Target: N-(5'-phosphoribosyl)anthranilate isomerase from Fulvivirga: MRLKVCGLRDNIQEVIALAPDFVGFIFYPESPRYVGALEVGKIASMPESIKKIGVFVNEELPKVREIIHKYSLDLVQLHGHETVEYCKDLKTDGIGVIKVFSGNDLPSQELLQAYVPYIDYYLFDTRSENYGGTGQKFNWSQLEVLDLERPFFLSGGVDMDSIDHLKKGTLSVYAIDVNSKFEMAPGLKDIKLLEQLKLKMN
Starting binder, a nanobody, with residues in both chains numbered sequentially: QVQLQESGGGLVQAGGSLRLSCAVSGIIFSIYNMYWYRQAPGKQRELVAIIFSDGSTNYADSAKGRFTISRDNTKNTVYLQMDNLKPEDTAVYYCNAEYSLADYWGQGTQVTVSS

Modelled complex:
Amino acid sequence: MRLKVCGLRDNIQEVIALAPDFVGFIFYPESPRYVGALEVGKIASMPESIKKIGVFVNEELPKVREIIHKYSLDLVQLHGHETVEYCKDLKTDGIGVIKVFSGNDLPSQELLQAYVPYIDYYLFDTRSENYGGTGQKFNWSQLEVLDLERPFFLSGGVDMDSIDHLKKGTLSVYAIDVNSKFEMAPGLKDIKLLEQLKLKMN
Amino acid sequence: QVQLQESGGGLVQAGGSLRLSCAVSGIIFSIYNMYWYRQAPGKQRELVAIIFSDGSTNYADSAKGRFTISRDNTKNTVYLQMDNLKPEDTAVYYCNAEYSLADYWGQGTQVTVSS
């Protein structure tokens, strides 16, 4: 099971030093984790084994292409309402494509199937709404009933206890995607907690 | 229209307590992470506390042990109980609601702690 750390901004180099499989940079200005004017030099020495993901929300293709080239991104993550046709156009660039769907309102099997030719991965944002201080998680068994022809990232409130549940379960997750639960503040990652996460994943 | 309205600020003596409230409308409150930030004059805005949609919490070091964030999903309201206040807690306190990649801000409420 692979690790993605998303929403890097304030301590990028410290996260890179942990050697995650993927790092995510958010290029959506409305996000509290918007990366802003990311200098190419901050990521230029990154090992090739760490894949760079640019995260976008309903952005115009020319702008996405500009950012892909500027930062030599390996994948784009489409977190908005990007259509099958949008993904088709983008896929002709040879970039890896991740399409995001909400775990709280899972799409039909027909819709998931329509994306298959034009994406490399799904990402399911499974943010829990089980409020009350119990720490209960979204029931991932809803993902197990889907017929998925692409691997997927699991996101949405992923924390340390999520690893225990995934190890005991039958859900075949390609990568876990961590963000807000592993921060000291939006865009500032908790390095000690991420180190503990990596040890737990082994 | 999404609206976040802070209240409960004011003037208090050091060692005192205040309870801030933020009433939220125009969103499905239960799925949002809720944040309190503060900004003192001439300083950058800083995180104070987070309460996630699942009810778990996180606090900045300056707030641990003195401040308690809570939420009431039936009233669409997040709270910040601030105890043992110090003059350095003087700031405008802002409520923030975040879902997915985007957030919304309140206009802030002034908290002033006199020595």
């Amino acid at each position: 099971m692979r690790l993605k750390v998303c929403g890097l901004r304030d301590n990028i180099q410290e996260v890179i030093a942990l050697a995650p499989d993927f790092v995510g940079f958010i290029f959506y200005p409305e996000s509290p984790r918007y990366v802003g004017a990311l200098e190419v030099g901050k990521i230029a020495s990154m090992p090739e084994s760490i894949k760079k993901i640019g995260v976008f929300v309903n952005e115009e293709l020319p702008k996405v292409r500009e950012i892909i080239h500027k930062y030599s991104l390996d994948l784009v993550q489409l977190h908005g309402h990007e259509t099958v046709e949008y993904c088709k156009d983008l896929k002709t660039d040879g970039i890896g494509v991740i399409k995001v769907f909400s775990g709280n309102d899972l799409p039909s099997q027909e819709l998931l199937q329509a994306y298959v030719p034009y994406i490399d991965y799904y990402l399911f944002d499974t943010r829990s709404e089980n409020y009350g201080g119990t720490g209960q998680k979204f029931n991932w068994s809803q993902l197990e009933v889907l017929d998925l022809e692409r691997p997927f990232f699991l996101s949405g409130g992923v924390d340390m206890d999520s690893i225990d549940h995934l190890k005991k379960g039958t859900l075949s997750v390609y990568a876990i995607d961590v963000n807000s639960k592993f921060e000291m503040a939006p865009g500032l990652k908790d390095i000690k907690l991420l180190e503990q996460l990596k040890l737990k994943m082994n | 229209q999404v609206q976040l309205q802070e209240s409960g600020g004011g003037l208090v003596q050091a060692g005192g307590s205040l309870r801030l409230s933020c009433a939220v409308s125009g969103i499905i409150f239960s799925i949002y992470n809720m944040y309190w930030y503060r900004q003192a004059p001439g300083k950058q805005r800083e995180l104070v506390a987070i309460i996630f949609s699942d009810g778990s919490t996180n606090y900045a070091d300056s707030a641990k042990g003195r401040f308690t964030i809570s939420r009431d999903n039936t009233k669409n309201t997040v709270y910040l109980q601030m105890d043992n206040l110090k003059p350095e807690d003087t700031a405008v306190y802002y409520c923030n609601a975040e879902y997915s990649l985007a957030d919304y801000w309140g206009q802030g409420t002034q908290v002033t702690v006199s020595s």

Every structure and every binding effect described here is computed; none has been measured.

## S56W/Y99E

S56, in CDR2, hydrogen-bonds to the target's K181. Y99, in CDR3, lays its ring against the target's R127. The mutations put a large indole at 56 and a short acid at 99.

S56W/Y99E is worth a look, because it is predicted to impair binding to the target severely. The running best is still the starting design. The model finds no reliable placement for this mutant, so there are no new contacts to read. Tryptophan's bulk may be hard to fit where a small serine sat, but the pair can't be separated.

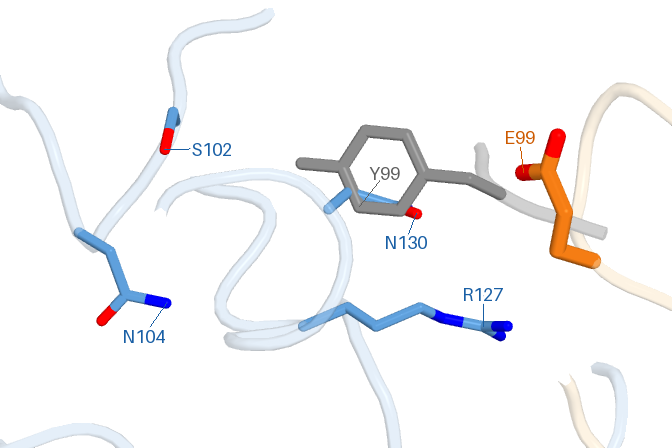
Y99E, with the old side chain in gray, the new one in orange, and the target's S102, N104, R127 and N130 in blue. Dashes in these pictures mark polar contacts in a single prediction; the description keeps to bonds found in a majority of the models.

## Y99K/L101K

Y99 again starts against the target's R127. L101, also in CDR3, packs among the target's Y28, V57 and H79, and its backbone bonds to the target's S31. Both become lysine.

For the Y99K/L101K variant, the interface with the target is predicted to be far worse, and the running best stays put. The binding pose is lost in the model. A likely reason is charge: one lysine would face R127, and the other would carry its charge in among Y28 and V57.

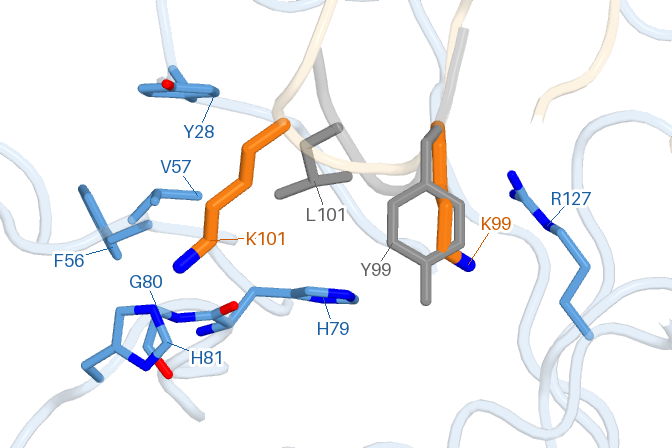
Y99K and L101K laid onto the earlier design's pose, near the target's Y28, V57, H79 and R127.

## S100G/A102L

S100, in CDR3, hydrogen-bonds to the target's H79. A102, two residues on, makes only light contact with the target's Y28, E30 and P32. Glycine removes the first side chain, and leucine enlarges the second.

Per the model, binding after S100G/A102L, relative to the running best, moves sharply downward. The running best is unchanged. No trustworthy pose remains. Glycine has no side chain to bond with H79, which probably hurts, though leucine's extra size may matter as much.

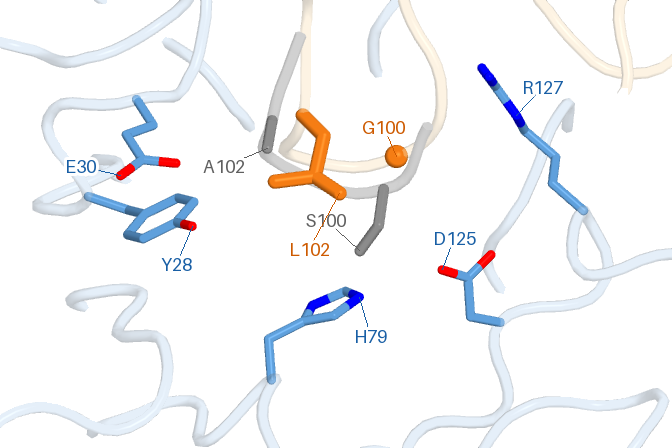
S100G and A102L beside the target's Y28, E30, H79, D125 and R127.

## I31L/D103Q

I31, in CDR1, packs against the target's E129. D103, near the end of CDR3, rests on the target's P32. One mutation reshapes a greasy side chain; the other swaps an acid for a neutral amide.

I31L/D103Q is predicted to leave the hold of the binder on the target, versus the running best, tighter. It becomes the new running best. L31 now lightly touches the target's N104, R127 and S128, while Q103 still packs on P32. One of L101's backbone hydrogen bonds to the target's S31 disappears. These contacts don't explain the gain.

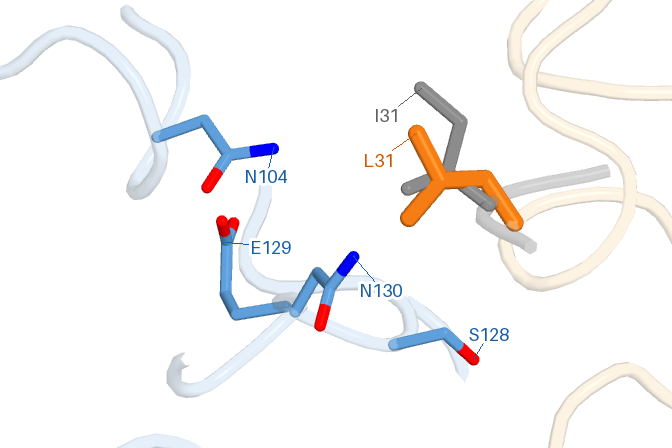
I31L near the target's N104, S128, E129 and N130.

## S100D/A102S

In the running best, S100 only grazes the target's H79, D125 and R127, and A102 lightly meets E30 and P32. The mutations place an acid at 100 and a small hydroxyl at 102.

If S100D/A102S is made, binding to the target is likely to be better, according to the model. This mutant becomes the running best. D100 hydrogen-bonds to H79, although it also sits near D125, a like charge. S102 lightly touches Y28. The H79 bond plausibly outweighs the repulsion, but the contribution of S102 is unresolved.

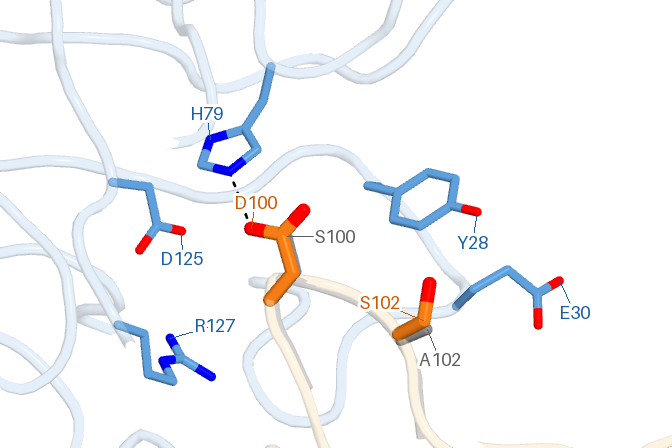
S100D and A102S beside the target's Y28, E30, H79, D125 and R127.

## D54W/D100M

D54, in CDR2, forms a salt bridge with the target's K181, despite having D159 nearby. D100 holds H79. Both acids give way to larger, uncharged side chains.

What D54W/D100M is predicted to do to binding is weaken it, by a wide margin. The running best stays. The model can't place this mutant with confidence. Neither tryptophan nor methionine can replace an acid's charge, so losing the K181 salt bridge is a plausible cause, along with losing the H79 bond.

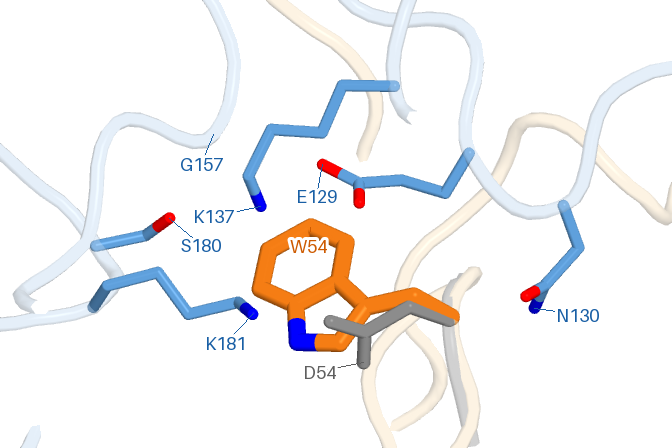
D54W laid onto the earlier design's pose, near the target's E129, K137, S180 and K181.

## N33D/N58K

N33, in CDR1, sits lightly by the target's R127 and S180. N58, in CDR2, uses its side chain to hydrogen-bond to the backbone of the target's E183. The mutations add a negative charge at 33 and a positive one at 58.

N33D/N58K is worth a look, because it is predicted to improve binding to the target. It becomes the running best. D33 forms a salt bridge with R127; K58 keeps the E183 bond and adds a salt bridge with D190. Two new pairs of opposite charges are the likely reason, though their shares are unknown.

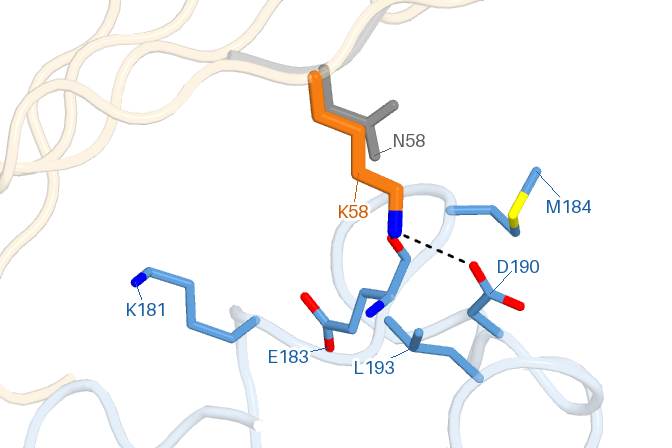
N58K near the target's K181, E183, M184, D190 and L193.

## K58N/Y99T

K58 now bridges to the target's D190 and bonds to the backbone of E183, while Y99 packs on R127. Here 58 returns to asparagine, and 99 loses its aromatic ring.

For the K58N/Y99T variant, the interface with the target is predicted to be worse, so the running best is retained. N58 only brushes E183 and M184. T99's backbone bonds to R33, and D100 trades H79 for contacts with the target's S31 and N179. Losing the lysine's charge opposite D190 probably contributes, as may losing the ring at 99.

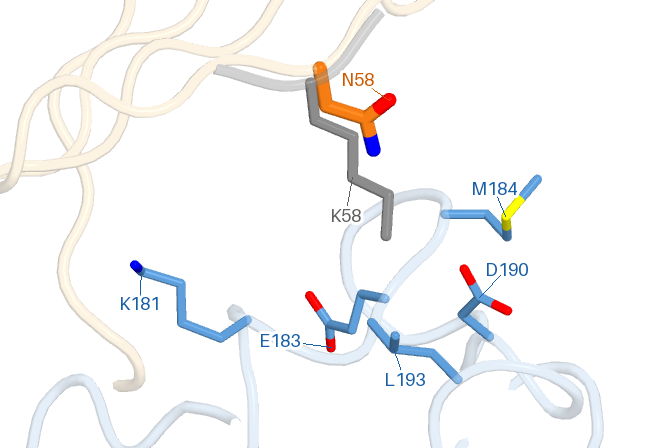
K58N near the target's K181, E183, M184, D190 and L193.

## Y35F/D54R

Y35, in CDR1, hydrogen-bonds to the target's R33 and packs on P186. D54 pairs with K181. Phenylalanine keeps the ring but drops the hydroxyl; arginine reverses the charge at 54.

Per the model, binding after Y35F/D54R, relative to the running best, moves far downward. The running best holds. The predicted complex has no dependable pose. Arginine would set positive against positive at K181, a likely problem, while phenylalanine can't make the hydroxyl's bond to R33.

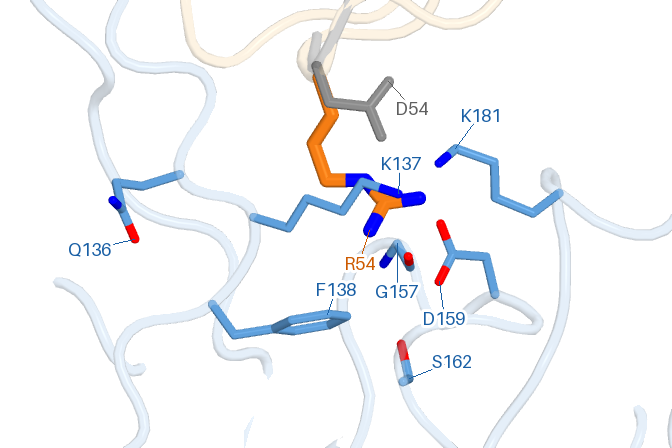
D54R laid onto the earlier design's pose, near the target's K137, D159, S162 and K181.

## S102I/Q103L

S102 lightly touches the target's Y28 and E30, and Q103 packs on P32. Both polar side chains in CDR3 become greasy ones.

S102I/Q103L is predicted to leave the hold of the binder on the target, versus the running best, much looser. The running best remains. I102 finds no lasting contact, though L103 packs on E30 and P32. Y99 gains hydrogen bonds to the target's S102 and N104, but K58 loses D190 and L101 loses its backbone pairing with S31. Greasy side chains beside charged E30 may suit this edge poorly.

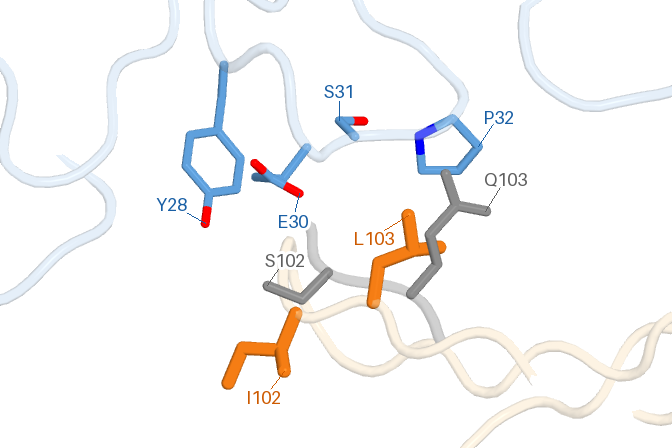
S102I and Q103L beside the target's Y28, E30, S31 and P32.

## L31H/D33K

L31 packs on the target's S128 and E129, with its backbone bonded to R127. D33 forms a salt bridge with R127. Histidine makes 31 more polar, and lysine reverses the charge at 33.

If L31H/D33K is made, binding to the target is likely to be poorer, the model suggests. The running best stays in place. H31 keeps only E129. K33 bonds to S180 but sits near the target's R33 and R127, and D100 now bridges to R127. Repulsion around K33 is the probable cost.

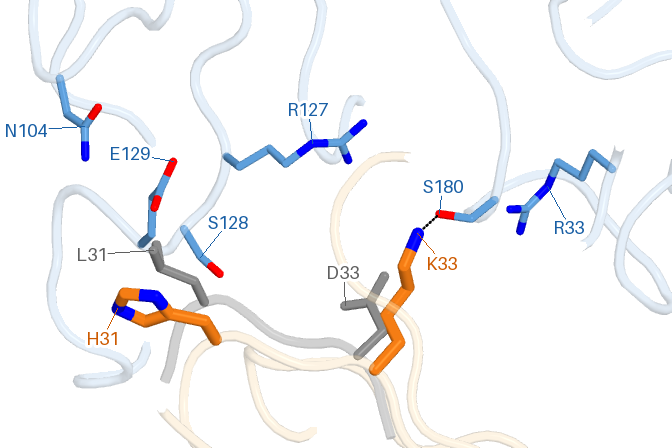
L31H and D33K near the target's R33, R127, S128, E129 and S180.

## S30R/D54H

S30, in CDR1, makes slight contact with the target's E129. D54 holds K181. Arginine brings length and charge to 30; histidine replaces the acid at 54.

What S30R/D54H is predicted to do to binding is weaken it greatly. The running best is kept. R30 packs on Y131, and H54 on D159 and K181. D33 and S53 both pick up K181, yet K58 loses its bond to E183's backbone and L101 its backbone pairing with S31. Histidine is a poor stand-in for an acid opposite lysine, which may be part of the cause.

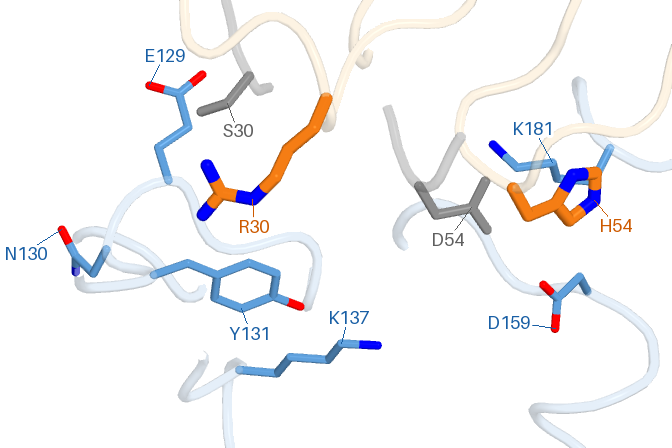
S30R and D54H near the target's E129, Y131, D159 and K181.

## Y35D/D54Y

Y35 bonds to R33 and packs on P186, while D54 pairs with K181. The mutations put an acid at 35 and an aromatic ring at 54.

Y35D/D54Y is worth a look, because it is predicted to impair binding to the target severely. The running best stands. No confident placement survives. Aspartate lacks the ring that packed on P186, and tyrosine lacks the charge that paired with K181; either loss could matter.

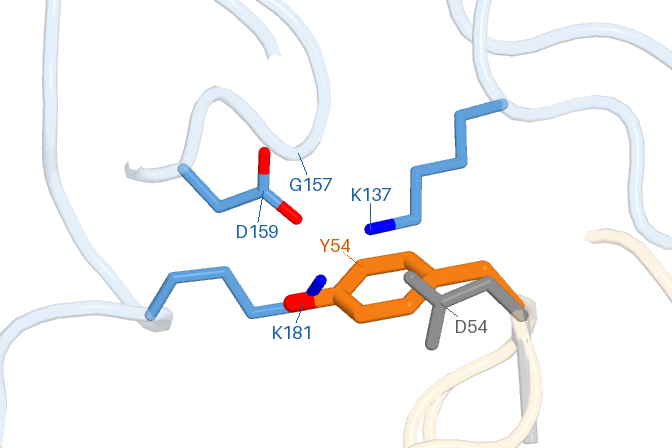
D54Y laid onto the earlier design's pose, near the target's K137, G157, D159 and K181.

## E98M/Y99W

E98, in CDR3, packs on P32 and forms a salt bridge with the target's R33. Y99 packs on R127. Methionine removes the charge; tryptophan offers a larger ring.

For the E98M/Y99W variant, the interface with the target is predicted to be far worse, and the running best doesn't change. M98 packs on P32 and P186, and W99 still covers R127. L101 loses its backbone pairing with S31. The missing charge opposite R33 is the likeliest reason.

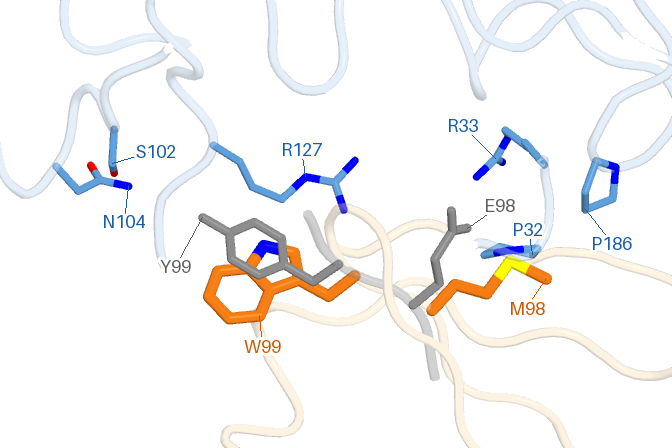
E98M and Y99W beside the target's P32, R33, R127 and P186.

## S30V/D54Q

S30 again starts with slight contact to E129, and D54 with its salt bridge to K181. Valine is greasier than serine; glutamine is polar but uncharged.

Per the model, binding after S30V/D54Q, relative to the running best, moves downward. The running best is not replaced. V30 packs on the target's Y131, and Q54 meets Y131 and K137. L101's backbone pairing with S31 is lost. The new contacts may not repay the lost charge pairing with K181.

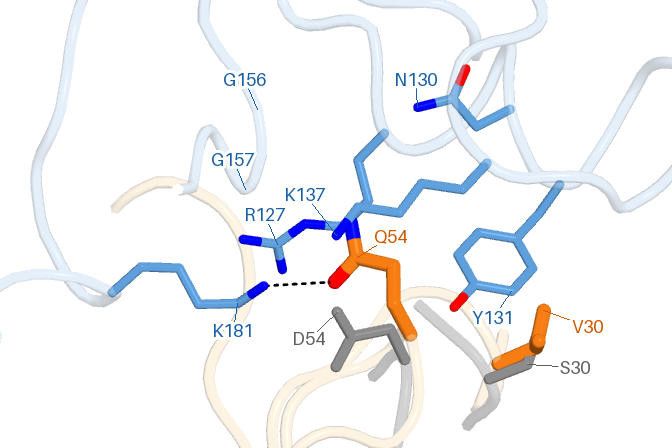
S30V and D54Q near the target's Y131, K137, G157 and K181.

## What this target wants from a binder

The overall best is the N33D/N58K mutant, which also carries I31L, S100D, A102S and D103Q. It is predicted to bind far better than the starting design.

Final binder: QVQLQESGGGLVQAGGSLRLSCAVSGIIFSLYDMYWYRQAPGKQRELVAIIFSDGSTKYADSAKGRFTISRDNTKNTVYLQMDNLKPEDTAVYYCNAEYDLSQYWGQGTQVTVSS

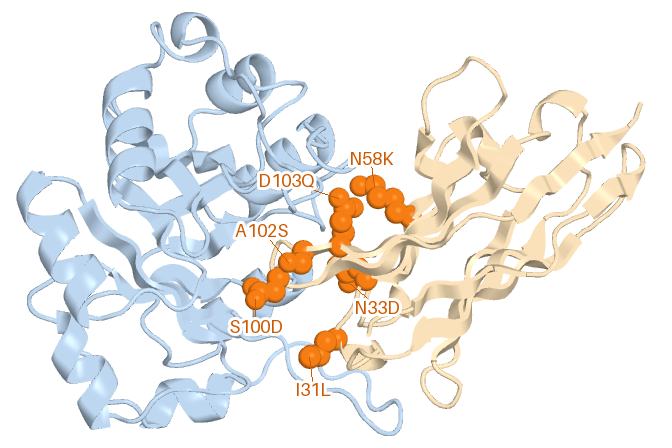
The whole final complex, with the target in pale blue, the binder in pale orange, and the side chains changed from the start as orange spheres.

The predictions favor matching the target's charges. An acid at 33 suits R127, and a lysine at 58 suits D190 while still reaching E183's backbone. Acids at 54 and 98 face K181 and R33. Every replacement tried at 54 lost ground, whether aromatic, basic or neutral, but always alongside another mutation.

Polar and greasy contacts matter too. Aspartate at 100 suits H79, whereas glycine and methionine came with large predicted losses. Tyrosine at 35 offers both a hydroxyl for R33 and a ring for P186. Tyrosine at 99 covers R127, and no substitute tried there helped. Leucine at 101 fills the space near Y28 and H79, where lysine looks unwelcome. Leucine at 31 is favored over histidine, though neither was tested alone.

At the edge of CDR3, the best design has small serine at 102 and glutamine at 103; bulky greasy residues at 102 appeared only in losing mutants. The things to avoid are positive charge near R33, R127 or K181, and giving up a salt bridge for bulk. Because mutations came in pairs, these are leanings, not separate proofs.